# Nanobody design against antibiotic biosynthesis monooxygenase

The target is antibiotic biosynthesis monooxygenase from Actinomycetes.

Target sequence: MSVVVVATLTPQPGKLQQILDAFALVAPKVHDEPGCELYAAHRSANHVVIIERWSEAADLAAHAAGTPMTQLNALLRGLQSEPTDVTVLENVPFGDPLKGTIQ

Starting nanobody, numbered sequentially along the chain: QVQLVESGGGSVQAGGSLRLSCAASGRTADIYTVAWFRQAPGKERENVAVIRVGGGTTYYAESVKGRFTISRDNAKNTVYLQMNSLKPEDTAVYYCAAANYRISGISPPELFPYWGQGTQVTVSS

Folding the sequences together gives this model.
């Protein structure tokens, strides 16, 4: 069963681009991890949001303990005004199978 | 570098109460979420309660809502689970878990990098 994750990062004032730069470095490495089906950065005025899909919970666990995540955590030190907020989700597909599932 | 030690488990009759403690040591400044999980024989670990450090926001599984209360003593780096109106189906090994990020809601065990060794709770009829 695939697992969807939404991670929200709140930058310190003036630090949003530095957070994006950290993801630019790390995201290609996360994309190479087993079971990574989606790892996509998004921004708003005040937040960086990563939307993820992992083929199974064990792949998410391996990612959470993996080298790319360790590197990311080091790069993010001092850049956030709050700890990263993480929500784990299960897709509830309504309607069209493609439009009702994260692509 | 975070160590979690549970205590307070034991045997109790149905309808009774127990209070579990989770003492944290090591790099506790990086802990932002603490949770209680339980695992009955032959079942998967179930997240029963979550507390977020710094705001005190709590979340509960439906199976324990109204009966269990998670709380934190900041001065002692200790998280508690007050379990009231216990039922035989609450019998399980209870685990304390922690994360270095903020978790919203009841969540799977894979999100938690730090774990205690567990404490047995037995509820007899």
């Amino acid at each position: 069963m695939s697992v969807v994750v939404v991670a929200t990062l709140t930058p310190q004032p003036g630090k949003l681009q530095q957070i994006l730069d950290a993801f630019a470095l790390v995201a290609p490495k996360v994309h190479d991890e087993p079971g990574c089906e989606l790892y996509a950065a998004h921004r708003s005025a005040n937040h960086v949001v990563i939307i993820e899909r992992w083929s199974e919970a064990a792949d998410l666990a391996a990612h959470a303990a993996g080298t790319p995540m360790t590197q990311l955590n080091a790069l993010l030190r001092g850049l956030q005004s709050e700890p990263t907020d993480v929500t784990v989700l299960e897709n509830v597909p309504f309607g069209d199978p493609l439009k009702g599932t994260i692509q | 570098q975070v160590q979690l030690v549970e205590s307070g488990g034991g045997s109790v009759q149905a309808g009774g109460s127990l209070r579990l403690s989770c003492a944290a040591s090591g790099r506790t400044a990086d802990i932002y979420t603490v949770a209680w999980f339980r695992q009955a024989p032959g079942k998967e670990r179930e997240n029963v309660a979550v507390i977020r450090v710094g705001g005190g926001t709590t979340y509960y599984a439906e199976s324990v809502k109204g009966r269990f209360t998670i709380s934190r003593d900041n001065a002692k780096n200790t998280v508690y689970l007050q379990m009231n109106s216990l039922k035989p189906e609450d019998t399980a090994v209870y685990y304390c878990a922690a994360a270095n990020y903020r978790i919203s809601g009841i969540s799977p065990p894979e999100l938690f990098p730090y774990w205690g060794q567990g404490t047995q709770v037995t509820v007899s009829s």

All structures and effects here come from comparing computed predictions, and none is measured.

## D30S + L111N

Is D30S + L111N predicted to be favourable for binding?

It is unfavourable. Neither the starting nanobody nor this mutant can be placed reliably on the target, so contacts cannot say why. The starting design remains the current lead.

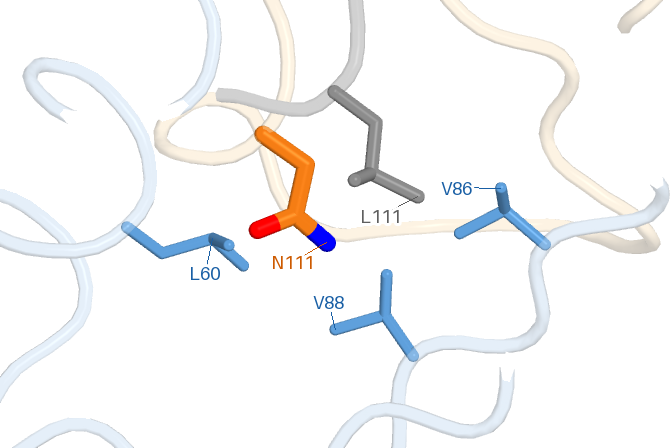
L111N is shown near target Leu60, Val86 and Val88, with the old side chain gray, the new one orange and target residues blue. The close-ups each come from a single predicted structure, whose polar contacts are dashed; the description keeps to bonds found in a majority of the models.

## S104D + L111D

Would S104D + L111D be an upgrade for modelled binding?

No, a downgrade. With two more acidic residues in CDR3, the pose is still uncertain and offers no explanation. Both changes are dropped.

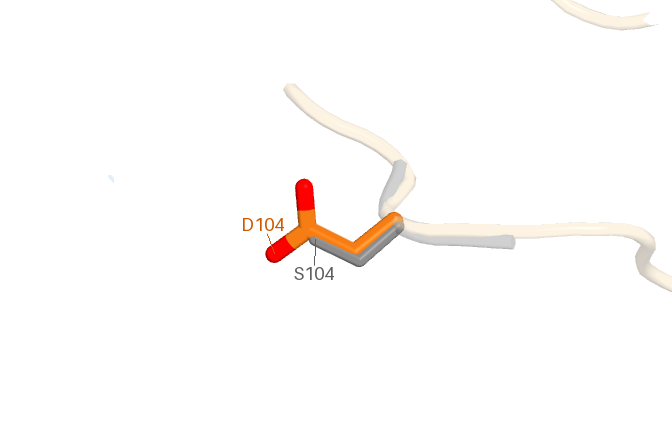
S104D is shown with the old binder laid onto the new pose and no target residue close enough to draw.

## D30S + Y101N

What is the expected effect of D30S + Y101N on affinity?

A large increase. A credible pose appears, in which binder Asn101 in CDR3 rests against target Val86, while Ser30 in CDR1 makes no consistent contact. Losing the bulky tyrosine may let CDR3 settle along the target's strand, but neither change is tested alone. This mutant becomes the current lead.

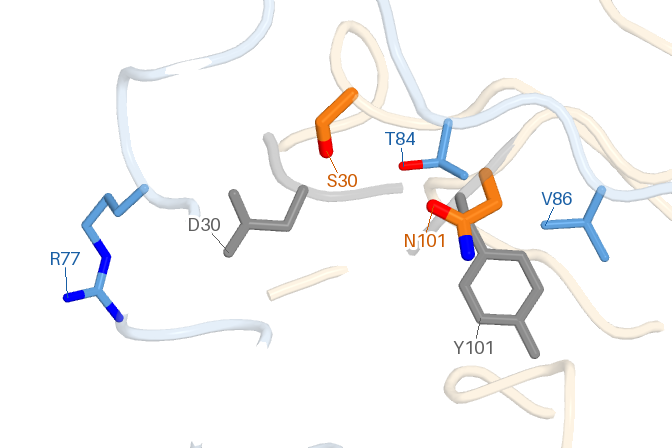
Y101N and D30S are shown with target Arg77, Thr84 and Val86.

## N101L + E110L

Does N101L + E110L look favourable for predicted binding?

It looks strongly unfavourable. In the current lead, Asn101 meets target Val86 and Glu110 meets target Ala61. Leucines might seem to suit those nonpolar partners, yet the pose becomes unreliable, perhaps because shape or polarity also matters. The pair is discarded.

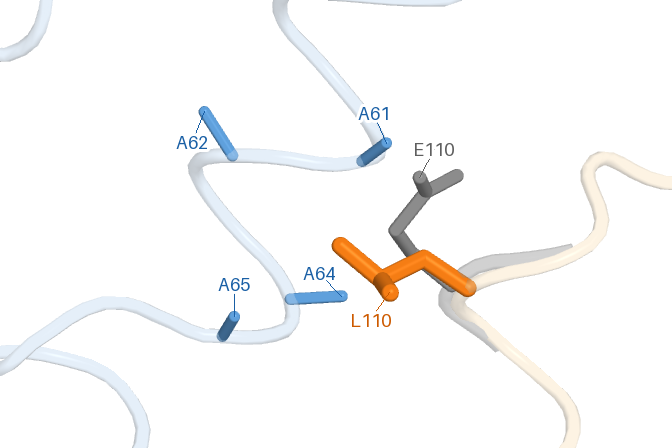
E110L is shown with target Ala61, Ala62, Ala64 and Ala65.

## N100V + S104M

Suppose N100V + S104M is swapped in: is that a predicted upgrade?

No, a steep downgrade. Binder Asn100 only grazes target Pro83, but binder Ser104 lies against target Thr87 and forms backbone hydrogen bonds with Val86 and Val88. The mutant has no dependable pose, possibly because methionine disturbs that pairing. The current lead stands.

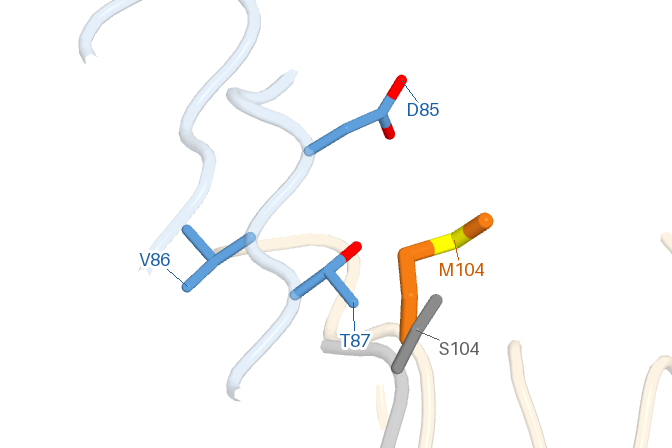
S104M is shown with target Asp85, Val86 and Thr87.

## S104V + G105F

How is affinity expected to respond to S104V + G105F?

It falls sharply. Binder Ser104 pairs with the target's strand, and neighbouring Gly105 brushes target Val88. Branched valine and bulky phenylalanine may prevent the loop from taking that shape, since no clear pose survives. Neither is kept.

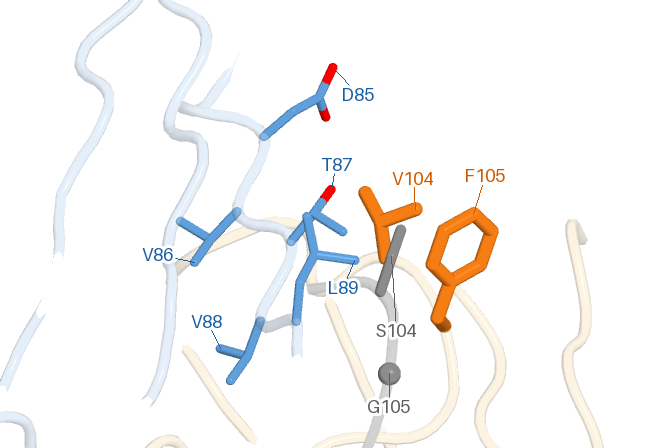
S104V and G105F are shown with target Asp85, Val86, Thr87, Val88 and Leu89.

## Y32S + L111F

Is Y32S + L111F favourable or unfavourable for computed binding?

Favourable. Binder Leu111 only skims target Ala64 and Val88, whereas Phe111 nestles against Leu60, Ala64 and Val86. The ring plausibly fills the hydrophobic patch between helix and strand better, though its effect is not isolated. Binder Ser32 keeps little of tyrosine's contact with target Pro83.

Elsewhere, binder Pro108 and Glu110 gain contact with target Ala61 and Ala65 respectively, while binder Asn101 leaves target Val86. This mutant becomes the current lead.

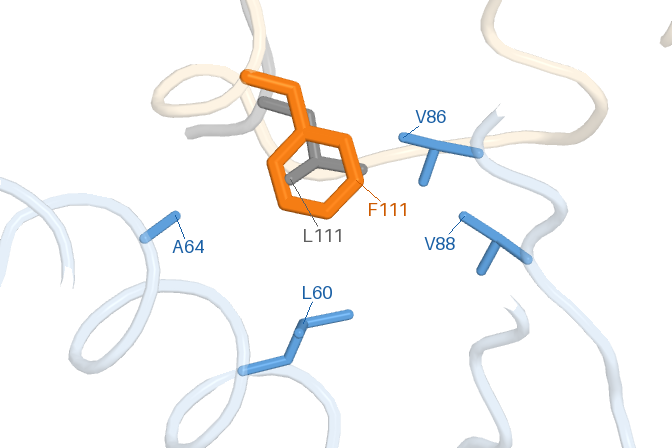
L111F is shown with target Leu60, Ala64, Val86 and Val88.

## T57R + F112Y

Would T57R + F112Y upgrade predicted binding?

Yes, it is an upgrade. Neither position touches the target consistently before or after, and binder Phe111 loses its packing with target Val86, so the contacts do not explain the gain. Both changes carry forward.

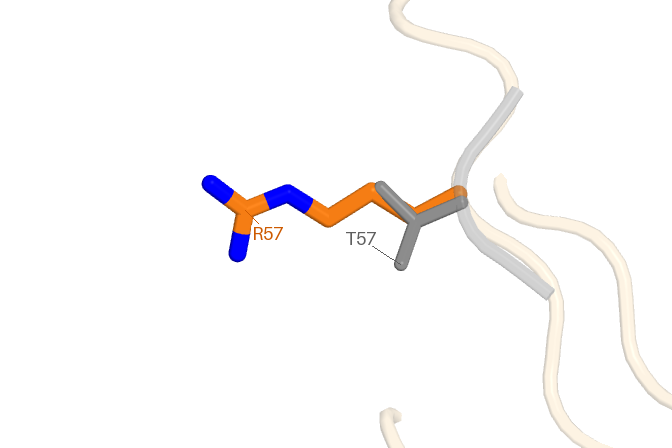
T57R is shown with no target residue close enough to draw.

## P108I + F111E

What shift in affinity is expected from P108I + F111E?

A large decrease. Binder Pro108 sits on target Leu60 and Ala61, and binder Phe111 covers target Leu60, Ala64 and Val88. The mutant cannot be positioned with confidence. Burying a charge on this patch is probably costly, and losing proline may loosen the loop. The current lead stays.

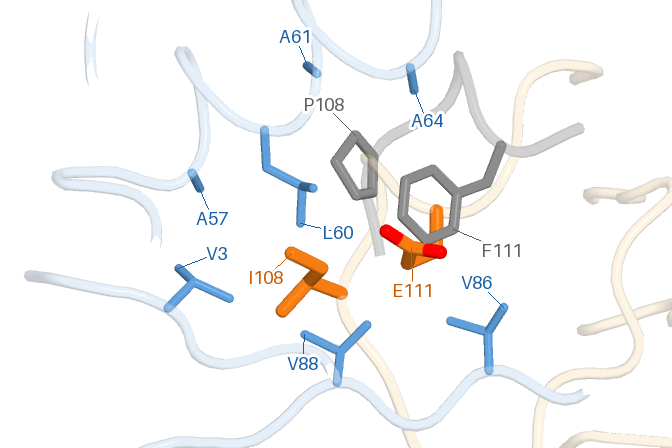
F111E and P108I are shown with target residues including Leu60, Ala61, Ala64, Val86 and Val88.

## R102N + F111L

Is R102N + F111L modelled as favourable for binding?

No, it is strongly unfavourable. Binder Asn102 keeps arginine's backbone bonds to target Thr84 and Val86 and its contact with Asp85, but loses the Glu82 salt bridge and the packing against Glu82 and Pro83. Binder Leu111 holds target Leu60 and Val88 but gives up Ala64.

Other contacts shift both ways: binder Ser104, for example, gains a hydrogen bond to target Asp85 but loses Thr87 and its backbone bond to Val88. Either smaller side chain could account for the drop, and neither is kept.

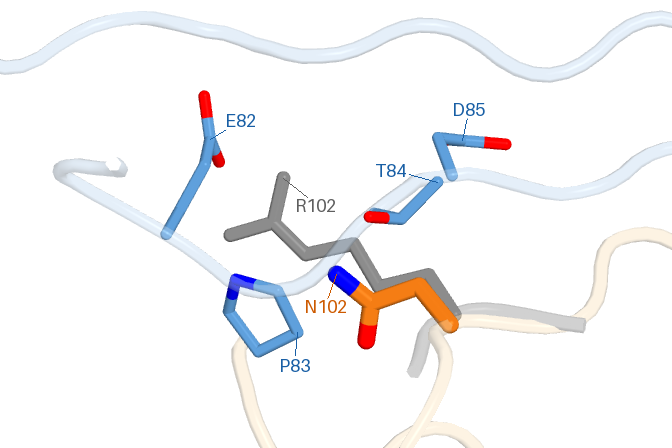
R102N is shown with target Glu82, Pro83, Thr84 and Asp85.

## S104R + F111D

If S104R + F111D goes in, is the result a predicted upgrade?

No, a major downgrade. Binder Ser104 pairs with the strand and Phe111 covers the hydrophobic patch, and replacing both leaves no trustworthy pose. A short, charged aspartate is probably a poor partner for target Leu60, Ala64 and Val88. The current lead is retained.

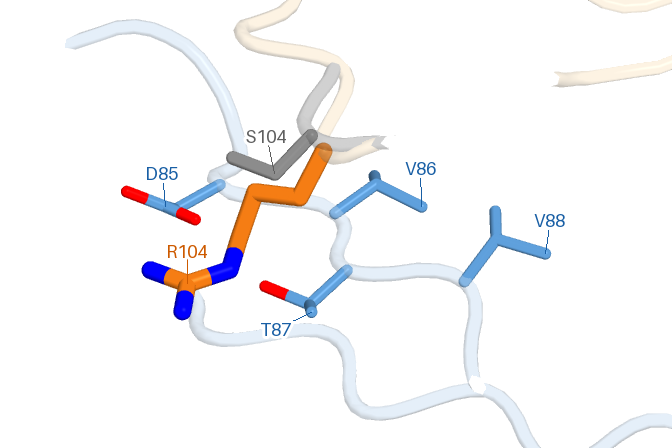
S104R is shown with target Asp85, Val86, Thr87 and Val88, with the mutant laid onto the earlier design's pose.

## R102H + S107W

What is R102H + S107W expected to do to affinity?

Lower it greatly. Binder Arg102 forms a salt bridge with target Glu82, while binder Ser107 just reaches target Val88. The mutant's placement is uncertain. Shorter, mostly neutral histidine may miss the salt bridge, and tryptophan may crowd the loop. Both are dropped.

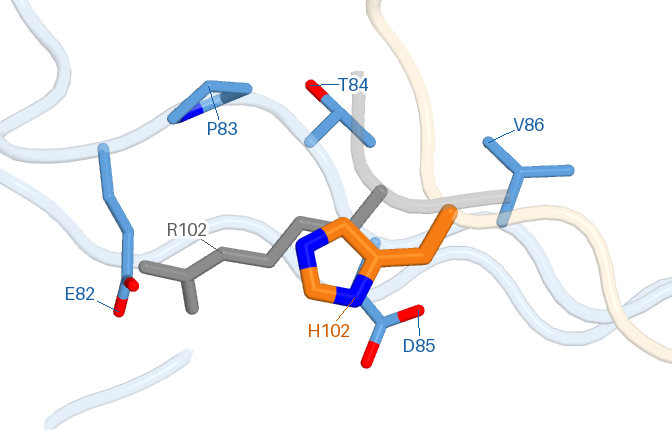
R102H is shown with target Glu82, Pro83, Thr84, Asp85 and Val86.

## R102K + S104R

Is R102K + S104R favourable for predicted binding?

It is unfavourable. Binder Lys102 preserves the salt bridge to target Glu82, and both positions keep their backbone bonds. Binder Arg104 adds a salt bridge to target Asp85, but binder Arg52 loses its own, suggesting competition for one partner. The current lead holds.

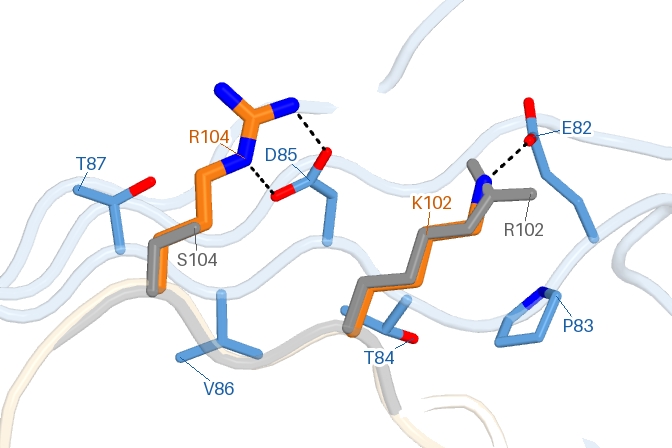
R102K and S104R are shown with target residues Glu82 through Thr87.

## S32D + S104H

Would swapping in S32D + S104H upgrade computed binding?

No, it is a downgrade. Binder Asp32, like serine, hardly meets target Pro83. Binder His104 keeps the strand contacts and adds a hydrogen bond to target Asp85, but the salt bridge from binder Arg52 again disappears. That may be a poor trade, and the pair is set aside.

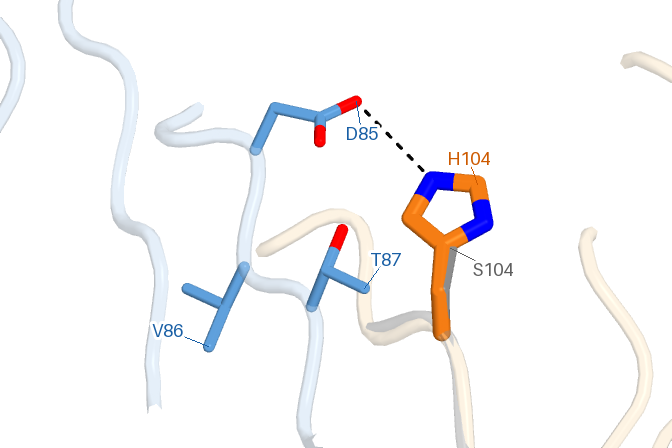
S104H is shown with target Asp85, Val86 and Thr87.

## S107A + P109K

Which way is affinity expected to move with S107A + P109K?

It increases. Binder Ala107 grazes target Val88 as serine does, and position 109 has no stable contact either way. Binder Phe111 regains target Val86, so the benefit may come indirectly from an adjustment of the loop. Both changes join the current lead.

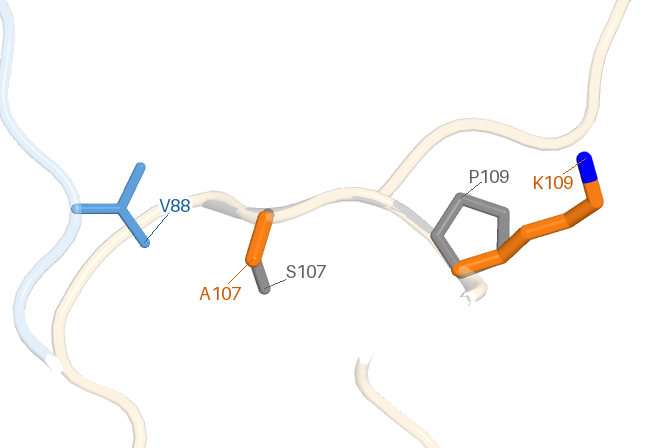
S107A and P109K are shown with target Val88.

## S32G + G105D

Is S32G + G105D predicted to favour binding?

No, it is highly unfavourable. Binder Ser32 and Gly105 touch target Pro83 and Val88, respectively, only lightly, yet the mutant has no convincing pose. As with G105F, the loop may need glycine's small size or flexibility, although S32G could contribute. Neither change is kept.

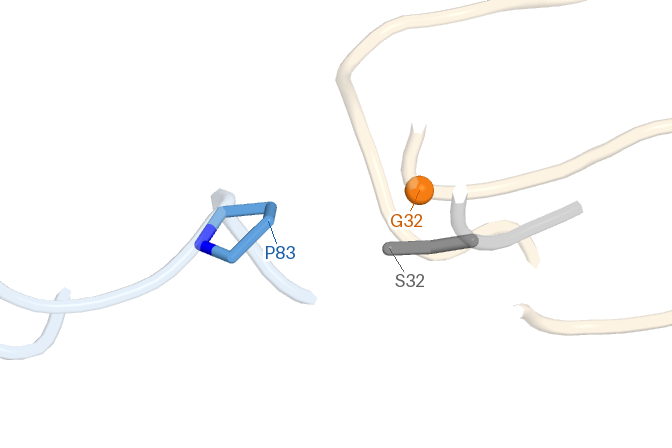
S32G is shown with target Pro83.

## What this target wants from a binder

The best design overall carries D30S + Y32S + T57R + Y101N + S107A + P109K + L111F + F112Y. It has a confidently modelled interface and is predicted to bind far better than the start.

Final sequence: QVQLVESGGGSVQAGGSLRLSCAASGRTASISTVAWFRQAPGKERENVAVIRVGGGRTYYAESVKGRFTISRDNAKNTVYLQMNSLKPEDTAVYYCAAANNRISGIAPKEFYPYWGQGTQVTVSS

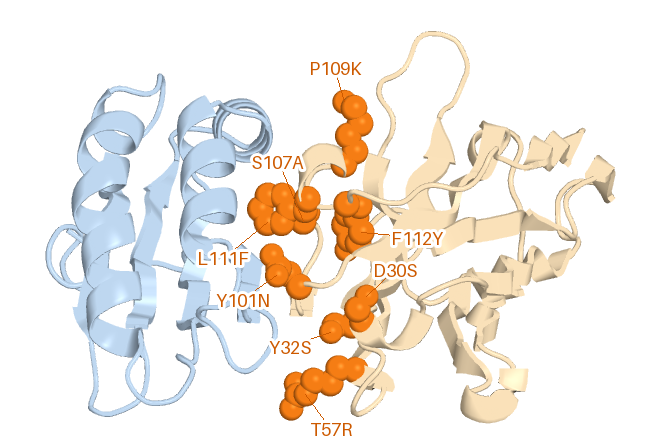
The whole final complex is shown with the target pale blue, the binder pale orange and side chains that differ from the start as orange spheres.

The predictions favour a CDR3 that pairs its backbone with target Thr84, Val86 and Val88 through binder positions 102 and 104. Position 102 does best with arginine, long and positive enough to engage target Glu82. Position 104 does best with a small serine, which appears to leave target Asp85 available to binder Arg52 in CDR2. Binder Asn101 adds a compact polar side chain that hydrogen bonds to the backbone of target Thr84.

They also favour close packing on the neighbouring helix. An aromatic Phe111 on the binder covers target Leu60 and Ala64 along with the strand's Val86. Binder Pro108 rests on target Leu60 and Ala61, and binder Glu110 lies along target Ala61, Ala64 and Ala65.

The predictions disfavour polar or acidic residues at binder position 111, larger side chains at 104 and 105, and replacing Arg102. New bonds to target Asp85 that displace an existing salt bridge also look unhelpful. Because every mutant combines two changes, these preferences for individual positions remain inferences.